# Residue replacements in a nanobody against a BAG domain-containing protein

The target is a BAG domain-containing protein from Saprolegniaceae.

Target sequence: MPSRSRAYSSASEAALQSLNNLQLAIAKLERRVKEIEWQVAVHNATANVPKSELVESKDAIAQMCGSLDKLQFHGVDGIITADLVTGKDDIRDQRKLLNKQCEAIRSTMLSLHAQLTTHVATTSS

Starting nanobody, numbered sequentially along the chain: QLQLVESGGGLVQAGGSMRLSCAASRNIADDPVGWHRQAPGKQRELVAKIIFEKTGYADSVKGRFTISRDNTKNTVYLQMNSLKVEDTAVYYCAALPGHTTNYYWGQGTQVTVSS

In silico complex, binder last:
């Protein structure tokens, strides 16, 4: 867990709290992505996932793309560091890390959506 | 690369119990893991899965089989109770490390349930 000086300003503390809340939300979304990765892997190995479940996962990915966009572009990118006096570099670095995580998750979701699109088209009910 | 080794299989009488182990070569605490089985002449089927805190089971084994994980030992278990002759199969452990949709598989362990 990170350690920081008690000298952080109220603005810097609020920004850190916002980043922490965003990290938790992003991590929850990433866990849901891994569940869908698992389902696709089962289908790749067995062809036994029912079409209705594949359709549900495809729809979920589409909704999660919207959720990720909100978390990243309204949340993470909405944290302004230019005016901070204390903790500026640390908060900027954490924001950059979250943006990189969001970009990786988005890439994974696009790949999953493409695979699910194919599987839905080729799977009998 | 990730290696998975199953153990604990063998011969057991119907109604008996058996515990299978899947030892991973590295930490798999965040990786989805499943047990599959393949009976002679049948397709390989998912029997049990564990993803984070969630578990799932095939209908044919619900209430009889329990999947669990000990992350300090990098090991996933399948406790099989009230075994039936129809449970006879080779049991495979599979894991999905990182962000991929292709399994890493173990070599399998034979479970034979005699009447």
């Amino acid at each position: 867990m990170p350690s920081r000086s008690r000298a952080y300003s109220s603005a810097s503390e609020a920004a850190l709290q916002s980043l922490n809340n965003l990290q938790l939300a992003i991590a929850k979304l990433e866990r849901r992505v891994k569940e869908i990765e698992w389902q696709v892997a089962v289908h790749n190995a067995t062809a036994n996932v029912p079409k209705s479940e594949l359709v549900e996962s495809k729809d979920a990915i589409a909704q999660m793309c919207g959720s990720l966009d909100k978390l990243q572009f309204h949340g993470v990118d909405g944290i302004i560091t230019a005016d901070l006096v204390t903790g500026k570099d640390d908060i900027r670095d954490q924001r950059k890390l979250l943006n990189k995580q969001c970009e990786a998750i988005r890439s994974t979701m696009l790949s999953l959506h493409a695979q699910l699109t194919t599987h839905v088209a080729t799977t009998s009910s | 690369q990730l290696q998975l080794v199953e153990s604990g299989g063998g011969l057991v009488q119907a109604g008996g119990s058996m515990r299978l182990s899947c030892a991973a070569s590295r930490n798999i605490a965040d990786d989805p893991v499943g047990w599959h089985r393949q009976a002679p002449g049948k397709q390989r089927e998912l029997v049990a899965k564990i993803i984070f805190e969630k578990t799932g089971y095939a209908d044919s084994v619900k209430g009889r089989f329990t999947i669990s994980r000990d992350n300090t030992k990098n090991t996933v278990y399948l406790q099989m109770n009230s075994l039936k002759v129809e449970d006879t199969a080779v049991y495979y452990c599979a894991a999905l490390p990182g962000h991929t949709t292709n399994y890493y598989w173990g070599q399998g362990t034979q479970v034979t349930v005699s009447s």

Every structure and effect reported here comes from computational prediction rather than measurement.

(1) Pro97Arg, in CDR3 of the nanobody, increases predicted affinity over the starting design. Neither proline nor arginine makes a lasting contact with the target. Elsewhere, binder Ile51 loses contact with target Glu35, and the backbone of binder Gly98 loses its hydrogen bond to target Lys34, so the contacts do not explain the gain. This variant becomes the template, the best design so far, from which new variants are made and against which they are judged.

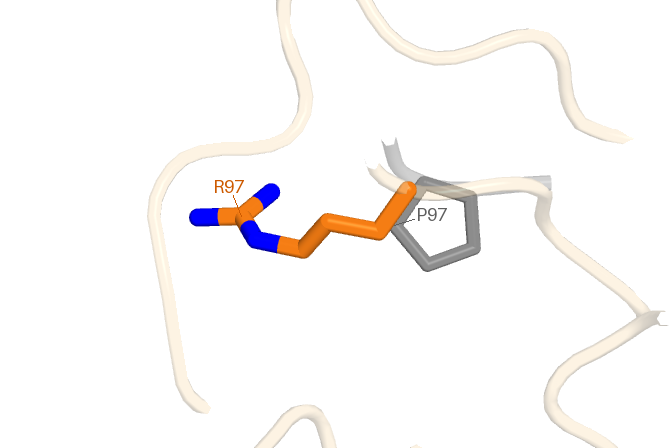
Pro97Arg, with the old side chain in gray and the new in orange; target residues, blue in close-ups, are too distant to appear here. Each close-up shows one of several predicted models, with close polar atoms joined by dashes; some don't hold up in repeat predictions, and the text doesn't count them.

(2) With Glu53Tyr, in CDR2, predicted affinity falls sharply. In the template, Glu53 forms a salt bridge with target Arg31, whereas the variant cannot be placed reliably on the target. Tyrosine is neutral and bulkier, so the missing charge pair is a likely cause.

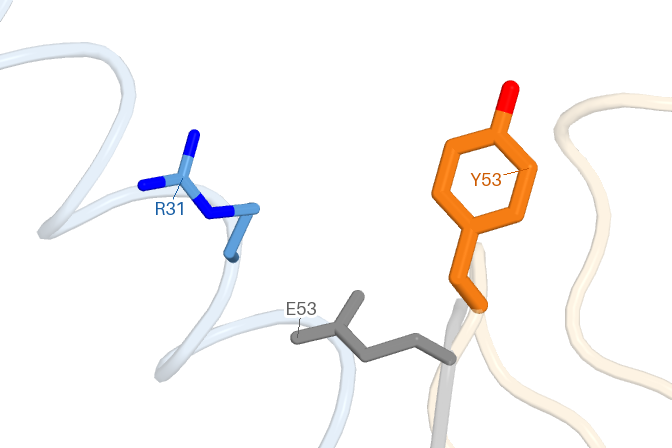
Glu53Tyr beside target Arg31.

(3) Asp31Val, in CDR1, is strongly disfavored by the calculation. Binder Asp31 has no consistent partner on the target, yet its replacement leaves the binding mode uncertain. No lost contact accounts for this, although a branched, nonpolar residue might alter the shape of the loop.

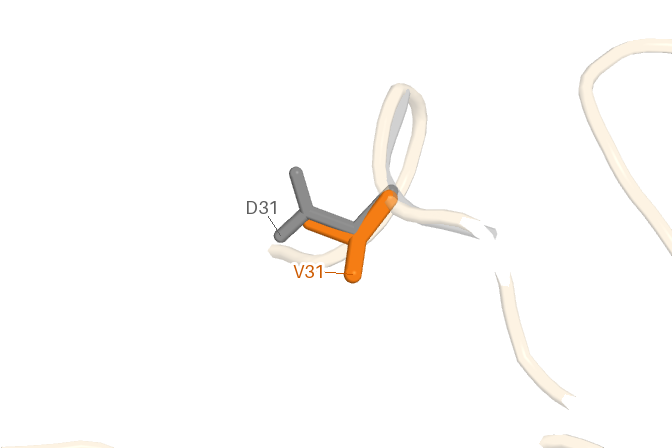
Asp31Val, with no target residue near enough to be shown.

(4) Phe52Tyr/Thr100Ser, spanning CDR2 and CDR3, scores below the template. Tyr52 lies against target Arg31 and Lys34 as phenylalanine does, while Ser100 gives up the marginal contact of threonine with target Glu37. Binder Ile51 regains target Glu35, but binder His99 loses both its hydrogen bond and its packing with target Glu30. That loss may contribute, though this variant alone cannot assign it to either replacement.

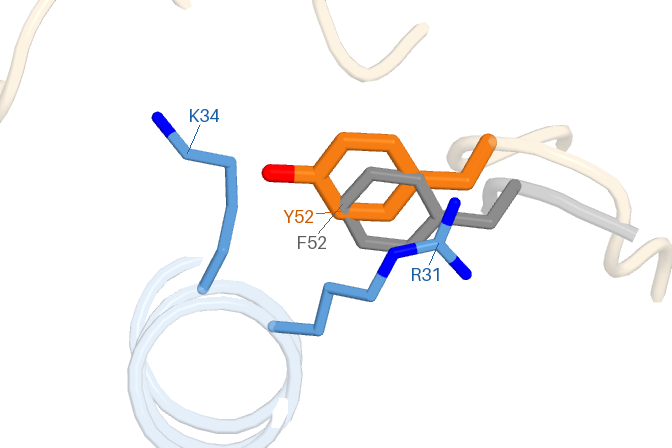
The Phe52Tyr replacement of this pair, with target Arg31 and Lys34.

(5) Phe52Tyr alone causes a large decrease in predicted affinity. Tyrosine adds only a hydroxyl to the ring that rests on target Arg31 and Lys34, but no dependable complex is obtained. The ring probably suits the nonpolar stems of these side chains, where a polar tip may be hard to accommodate. Comparison with variant 4 suggests that Thr100Ser softens the penalty, for reasons the contacts do not reveal.

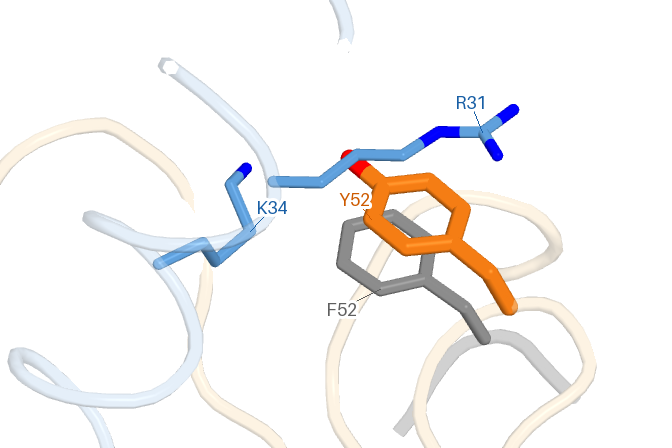
Phe52Tyr as a single replacement, with target Arg31 and Lys34.

(6) Phe52Glu is expected to hurt binding severely. Glutamate could in principle pair with the positive charges of target Arg31 and Lys34, but the variant finds no well-defined position on the target. A complementary charge appears to be a poor substitute for the packing surface of the ring.

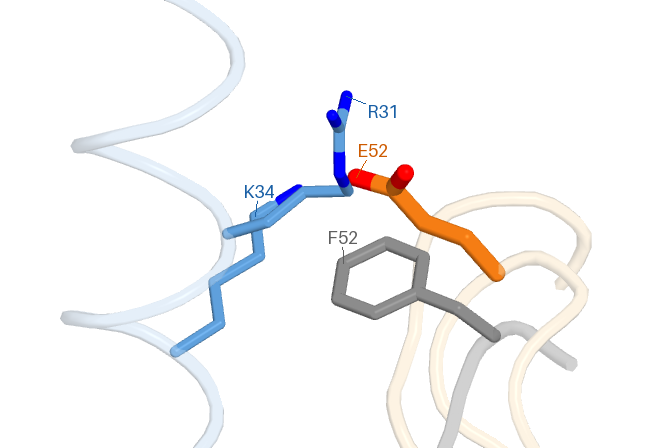
Phe52Glu next to target Arg31 and Lys34.

(7) Phe52Val scores far below the template. Valine is nonpolar but short and branched, and it probably cannot span target Arg31 and Lys34 as phenylalanine does. The modelled complex is too uncertain to confirm this, but hydrophobicity alone seems insufficient.

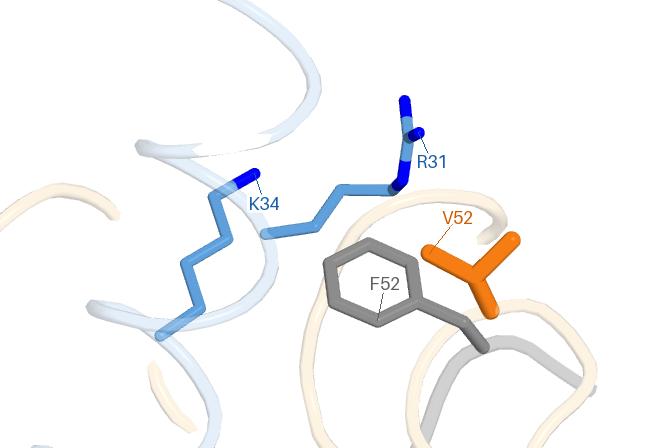
Phe52Val with target Arg31 and Lys34.

(8) For Asp30Gln/Thr100Lys, in CDR1 and CDR3, predicted affinity falls steeply. In the template, Asp30 only grazes target Lys34, and Thr100 does the same with target Glu37. The replacements remove a negative charge near the lysine and add a positive one near the glutamate. No credible arrangement emerges to support a new salt bridge, and the two effects cannot be separated.

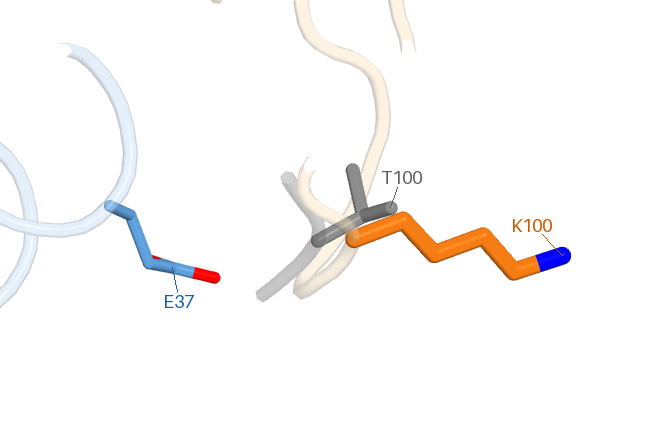
The Thr100Lys replacement beside target Glu37.

(9) The calculation heavily disfavors His99Leu, in CDR3. His99 hydrogen-bonds to target Glu30 and Glu37 and sits against both, as well as target Lys34 and Thr108. Leucine is similar in size, but its side chain cannot donate a hydrogen bond. A nonpolar group between these carboxylates plausibly explains why the variant has no reliable binding mode.

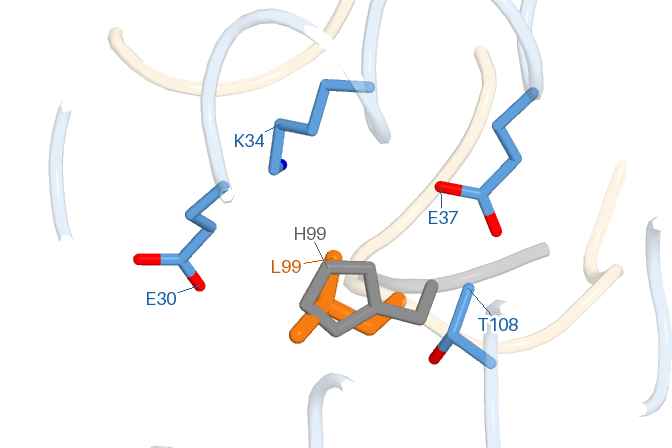
His99Leu among target Glu30, Lys34, Glu37 and Thr108.

(10) Pro32Met/Phe52Met, in CDR1 and CDR2, greatly decreases predicted affinity. In the template, Pro32 rests on target Trp38 and Phe52 on target Arg31 and Lys34, while the contacts of the methionines cannot be established. Exchanging rigid rings for flexible chains may loosen the fit, though either replacement could be responsible.

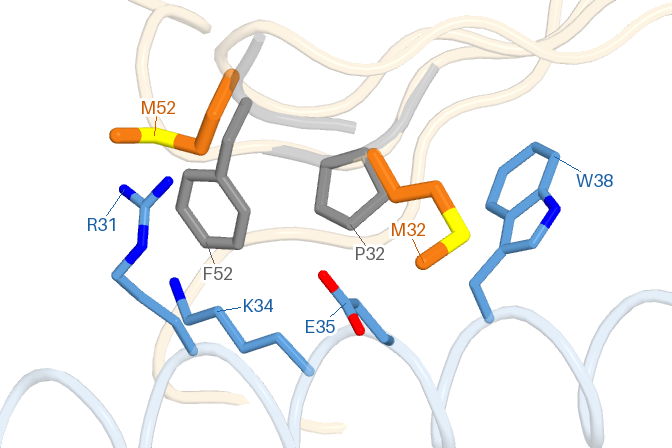
Pro32Met/Phe52Met laid onto the pose of the template, with target Arg31, Lys34, Glu35 and Trp38.

(11) Asp30His/Val33Ile, both in CDR1, is expected to hurt binding. His30 lacks the faint contact of aspartate with target Lys34, and Ile33, like valine, only brushes target Trp38. Binder Pro32 and Gly98 gain contacts with target Lys34, but binder Leu96 loses target Ala41 and binder His99 loses target Glu30. As in variant 4, the decline accompanies loss of the hydrogen bond to Glu30, which suggests that this bond is useful.

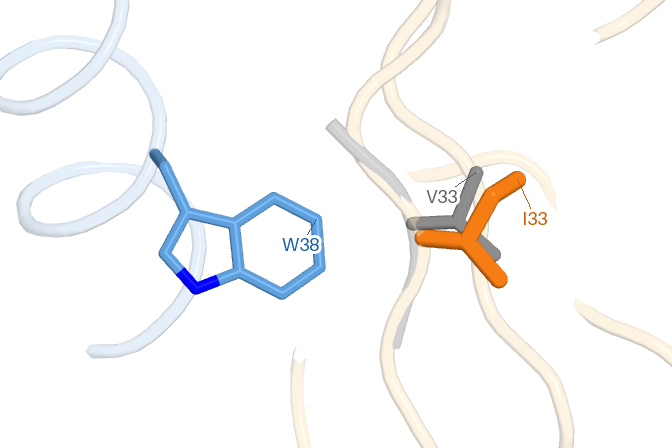
The Val33Ile replacement near target Trp38.

(12) Predicted affinity decreases with His99Ser. Of the histidine's hydrogen bonds and packing, only a slight touch on target Glu37 remains. Binder Thr101 also loses its packing on target Glu37 and its backbone hydrogen bond to target Asn44, although binder Pro32 gains target Lys34. Serine costs less than leucine, perhaps because it is polar, but it seems too short to bridge the glutamates.

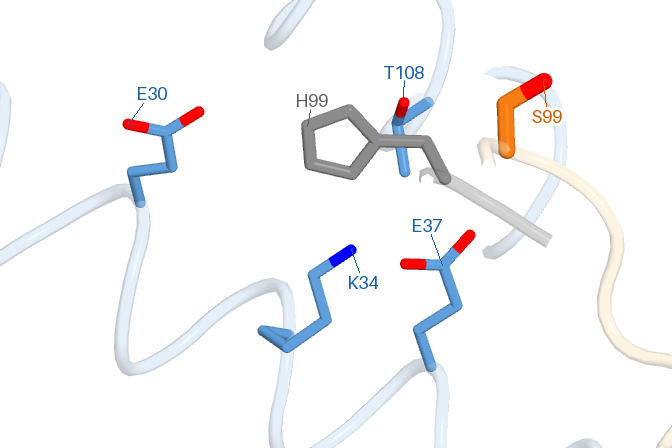
His99Ser with target Glu30, Lys34, Glu37 and Thr108.

(13) His99Asn/Thr100Arg scores far below the template. Asparagine can donate hydrogen bonds and arginine could pair with target Glu37, yet the nanobody takes up no clear position. Losing the histidine's bonds to target Glu30 and Glu37 may be enough to explain this. A long, basic residue at binder position 100 may also contribute, but neither this variant nor variant 8 isolates that effect.

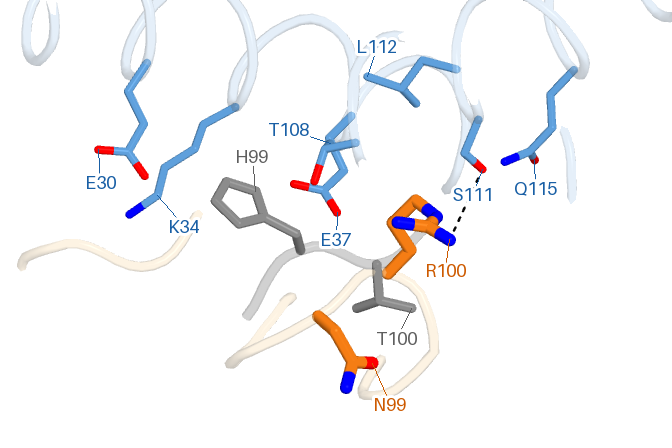
His99Asn/Thr100Arg with nearby target residues, including Glu30, Glu37, Thr108 and Gln115.

(14) With Gly34Leu/Phe52Trp, in CDR1 and CDR2, predicted affinity falls by a wide margin. Binder Gly34 lies at the fringe of target Trp38, and Phe52 covers target Arg31 and Lys34. Both replacements add bulk, so crowding at the interface or within the nanobody is possible, but the predicted structure is too unreliable to locate a cause.

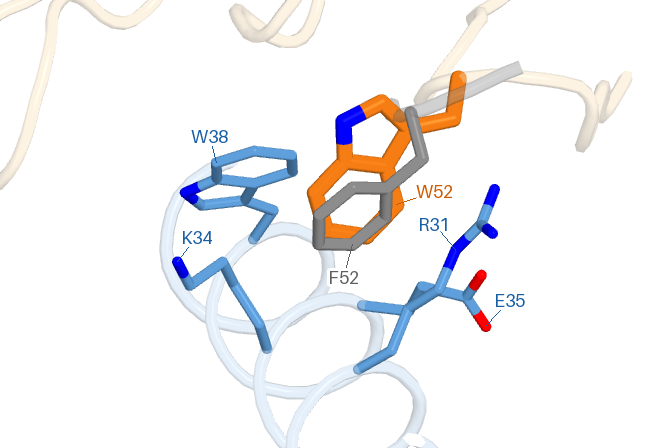
The Phe52Trp replacement with target Arg31, Lys34, Glu35 and Trp38.

(15) Arg97Trp/Thr100Ala, both in CDR3, is strongly disfavored by the calculation. Arg97 has no persistent target partner and Thr100 only skims target Glu37, so direct contacts do not explain why the complex becomes ill-defined. The pair removes the arginine that helps in variant 1, but the share of each replacement is unknown.

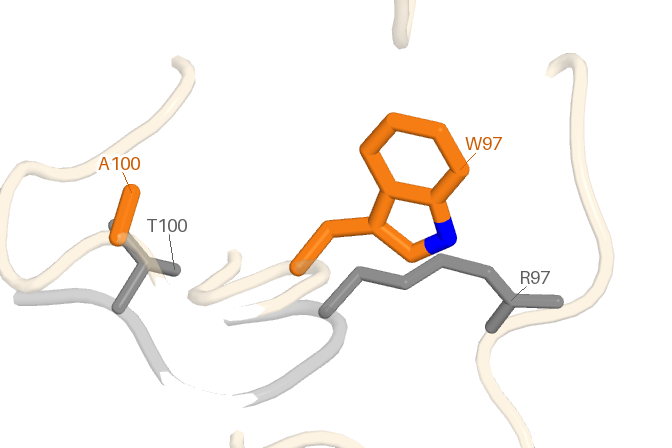
Arg97Trp/Thr100Ala, with no target residue close enough to be drawn.

(16) With Val33Gln/Tyr103His, in CDR1 and CDR3, predicted affinity rises sharply. Gln33, like valine, makes only marginal contact with target Trp38. His103 keeps the tyrosine's packing on target Trp38, Ala41 and Val42 but no longer reaches Ala45. Elsewhere, binder Ile51 regains target Glu35, and the backbone of binder Thr100 forms a hydrogen bond to target Glu37. The smaller ring may let the nanobody settle more closely on the helix, or glutamine may adjust the loops, and neither can be credited alone. This variant becomes the template.

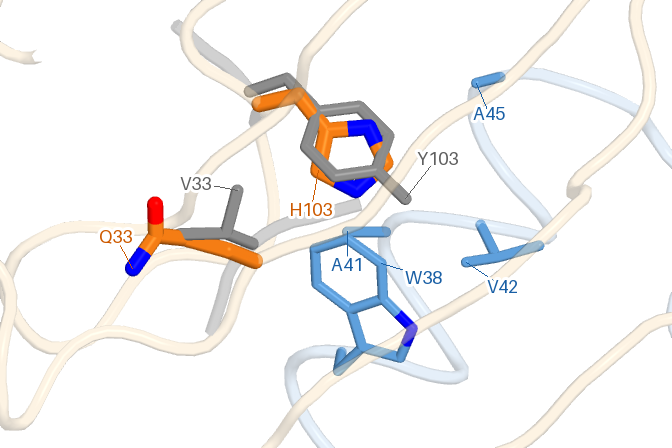
Val33Gln/Tyr103His with target Trp38, Ala41, Val42 and Ala45.

(17) His99Thr scores below the new template. Threonine makes only glancing contact with target Glu37 and Thr108 and lacks the histidine's hydrogen bonds to target Glu30 and Glu37. Binder Thr101 gains a hydrogen bond to target Asn44, but its packing on Glu37 disappears, along with the backbone bond from binder Thr100. Leu46 of the binder framework also loses target Trp38. As with serine, a small polar side chain seems unable to fill this site, and the template is retained.

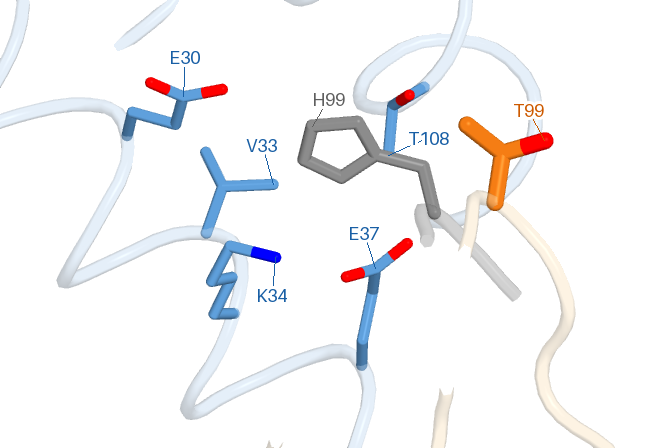
His99Thr among target Glu30, Val33, Lys34, Glu37 and Thr108.

The best design overall is variant 16, which carries Val33Gln/Pro97Arg/Tyr103His. Its predicted affinity is far above that of the starting nanobody, and its interface is modelled with moderate confidence.

Final sequence: QLQLVESGGGLVQAGGSMRLSCAASRNIADDPQGWHRQAPGKQRELVAKIIFEKTGYADSVKGRFTISRDNTKNTVYLQMNSLKVEDTAVYYCAALRGHTTNHYWGQGTQVTVSS

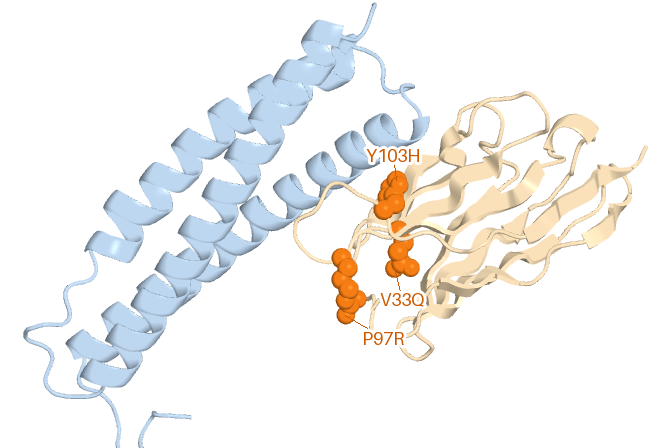
The final complex, with the target in pale blue, the nanobody in pale orange and the side chains that differ from the start as orange spheres.

The predictions favor a binder that covers the target helix from Glu30 to Ala45. Binder Pro32, Leu46, Lys49, Ile51, Leu96 and His103 surround target Trp38 with rings and aliphatic surface, and binder Trp105 covers target Ala45. Binder Glu53 and Lys54 supply opposite charges for target Arg31 and Glu35, while binder Thr101 hydrogen-bonds to target Asn44 and Gln115. Most of these roles are read from the modelled structure and are untested by replacement.

Among the residues tried, the calculation prefers a plain phenyl ring at binder position 52, an acid at 53, and at 99 a histidine that reaches both target Glu30 and Glu37. It also favors Arg97 and the combination of Gln33 with His103, although none adds a direct contact. It disfavors resizing Phe52 or making it polar, exchanging Glu53 for a neutral aromatic residue, and placing small or nonpolar side chains at 99. Binder Asp31 is also best kept, since even a residue with no lasting target contact can be costly to replace in these predictions.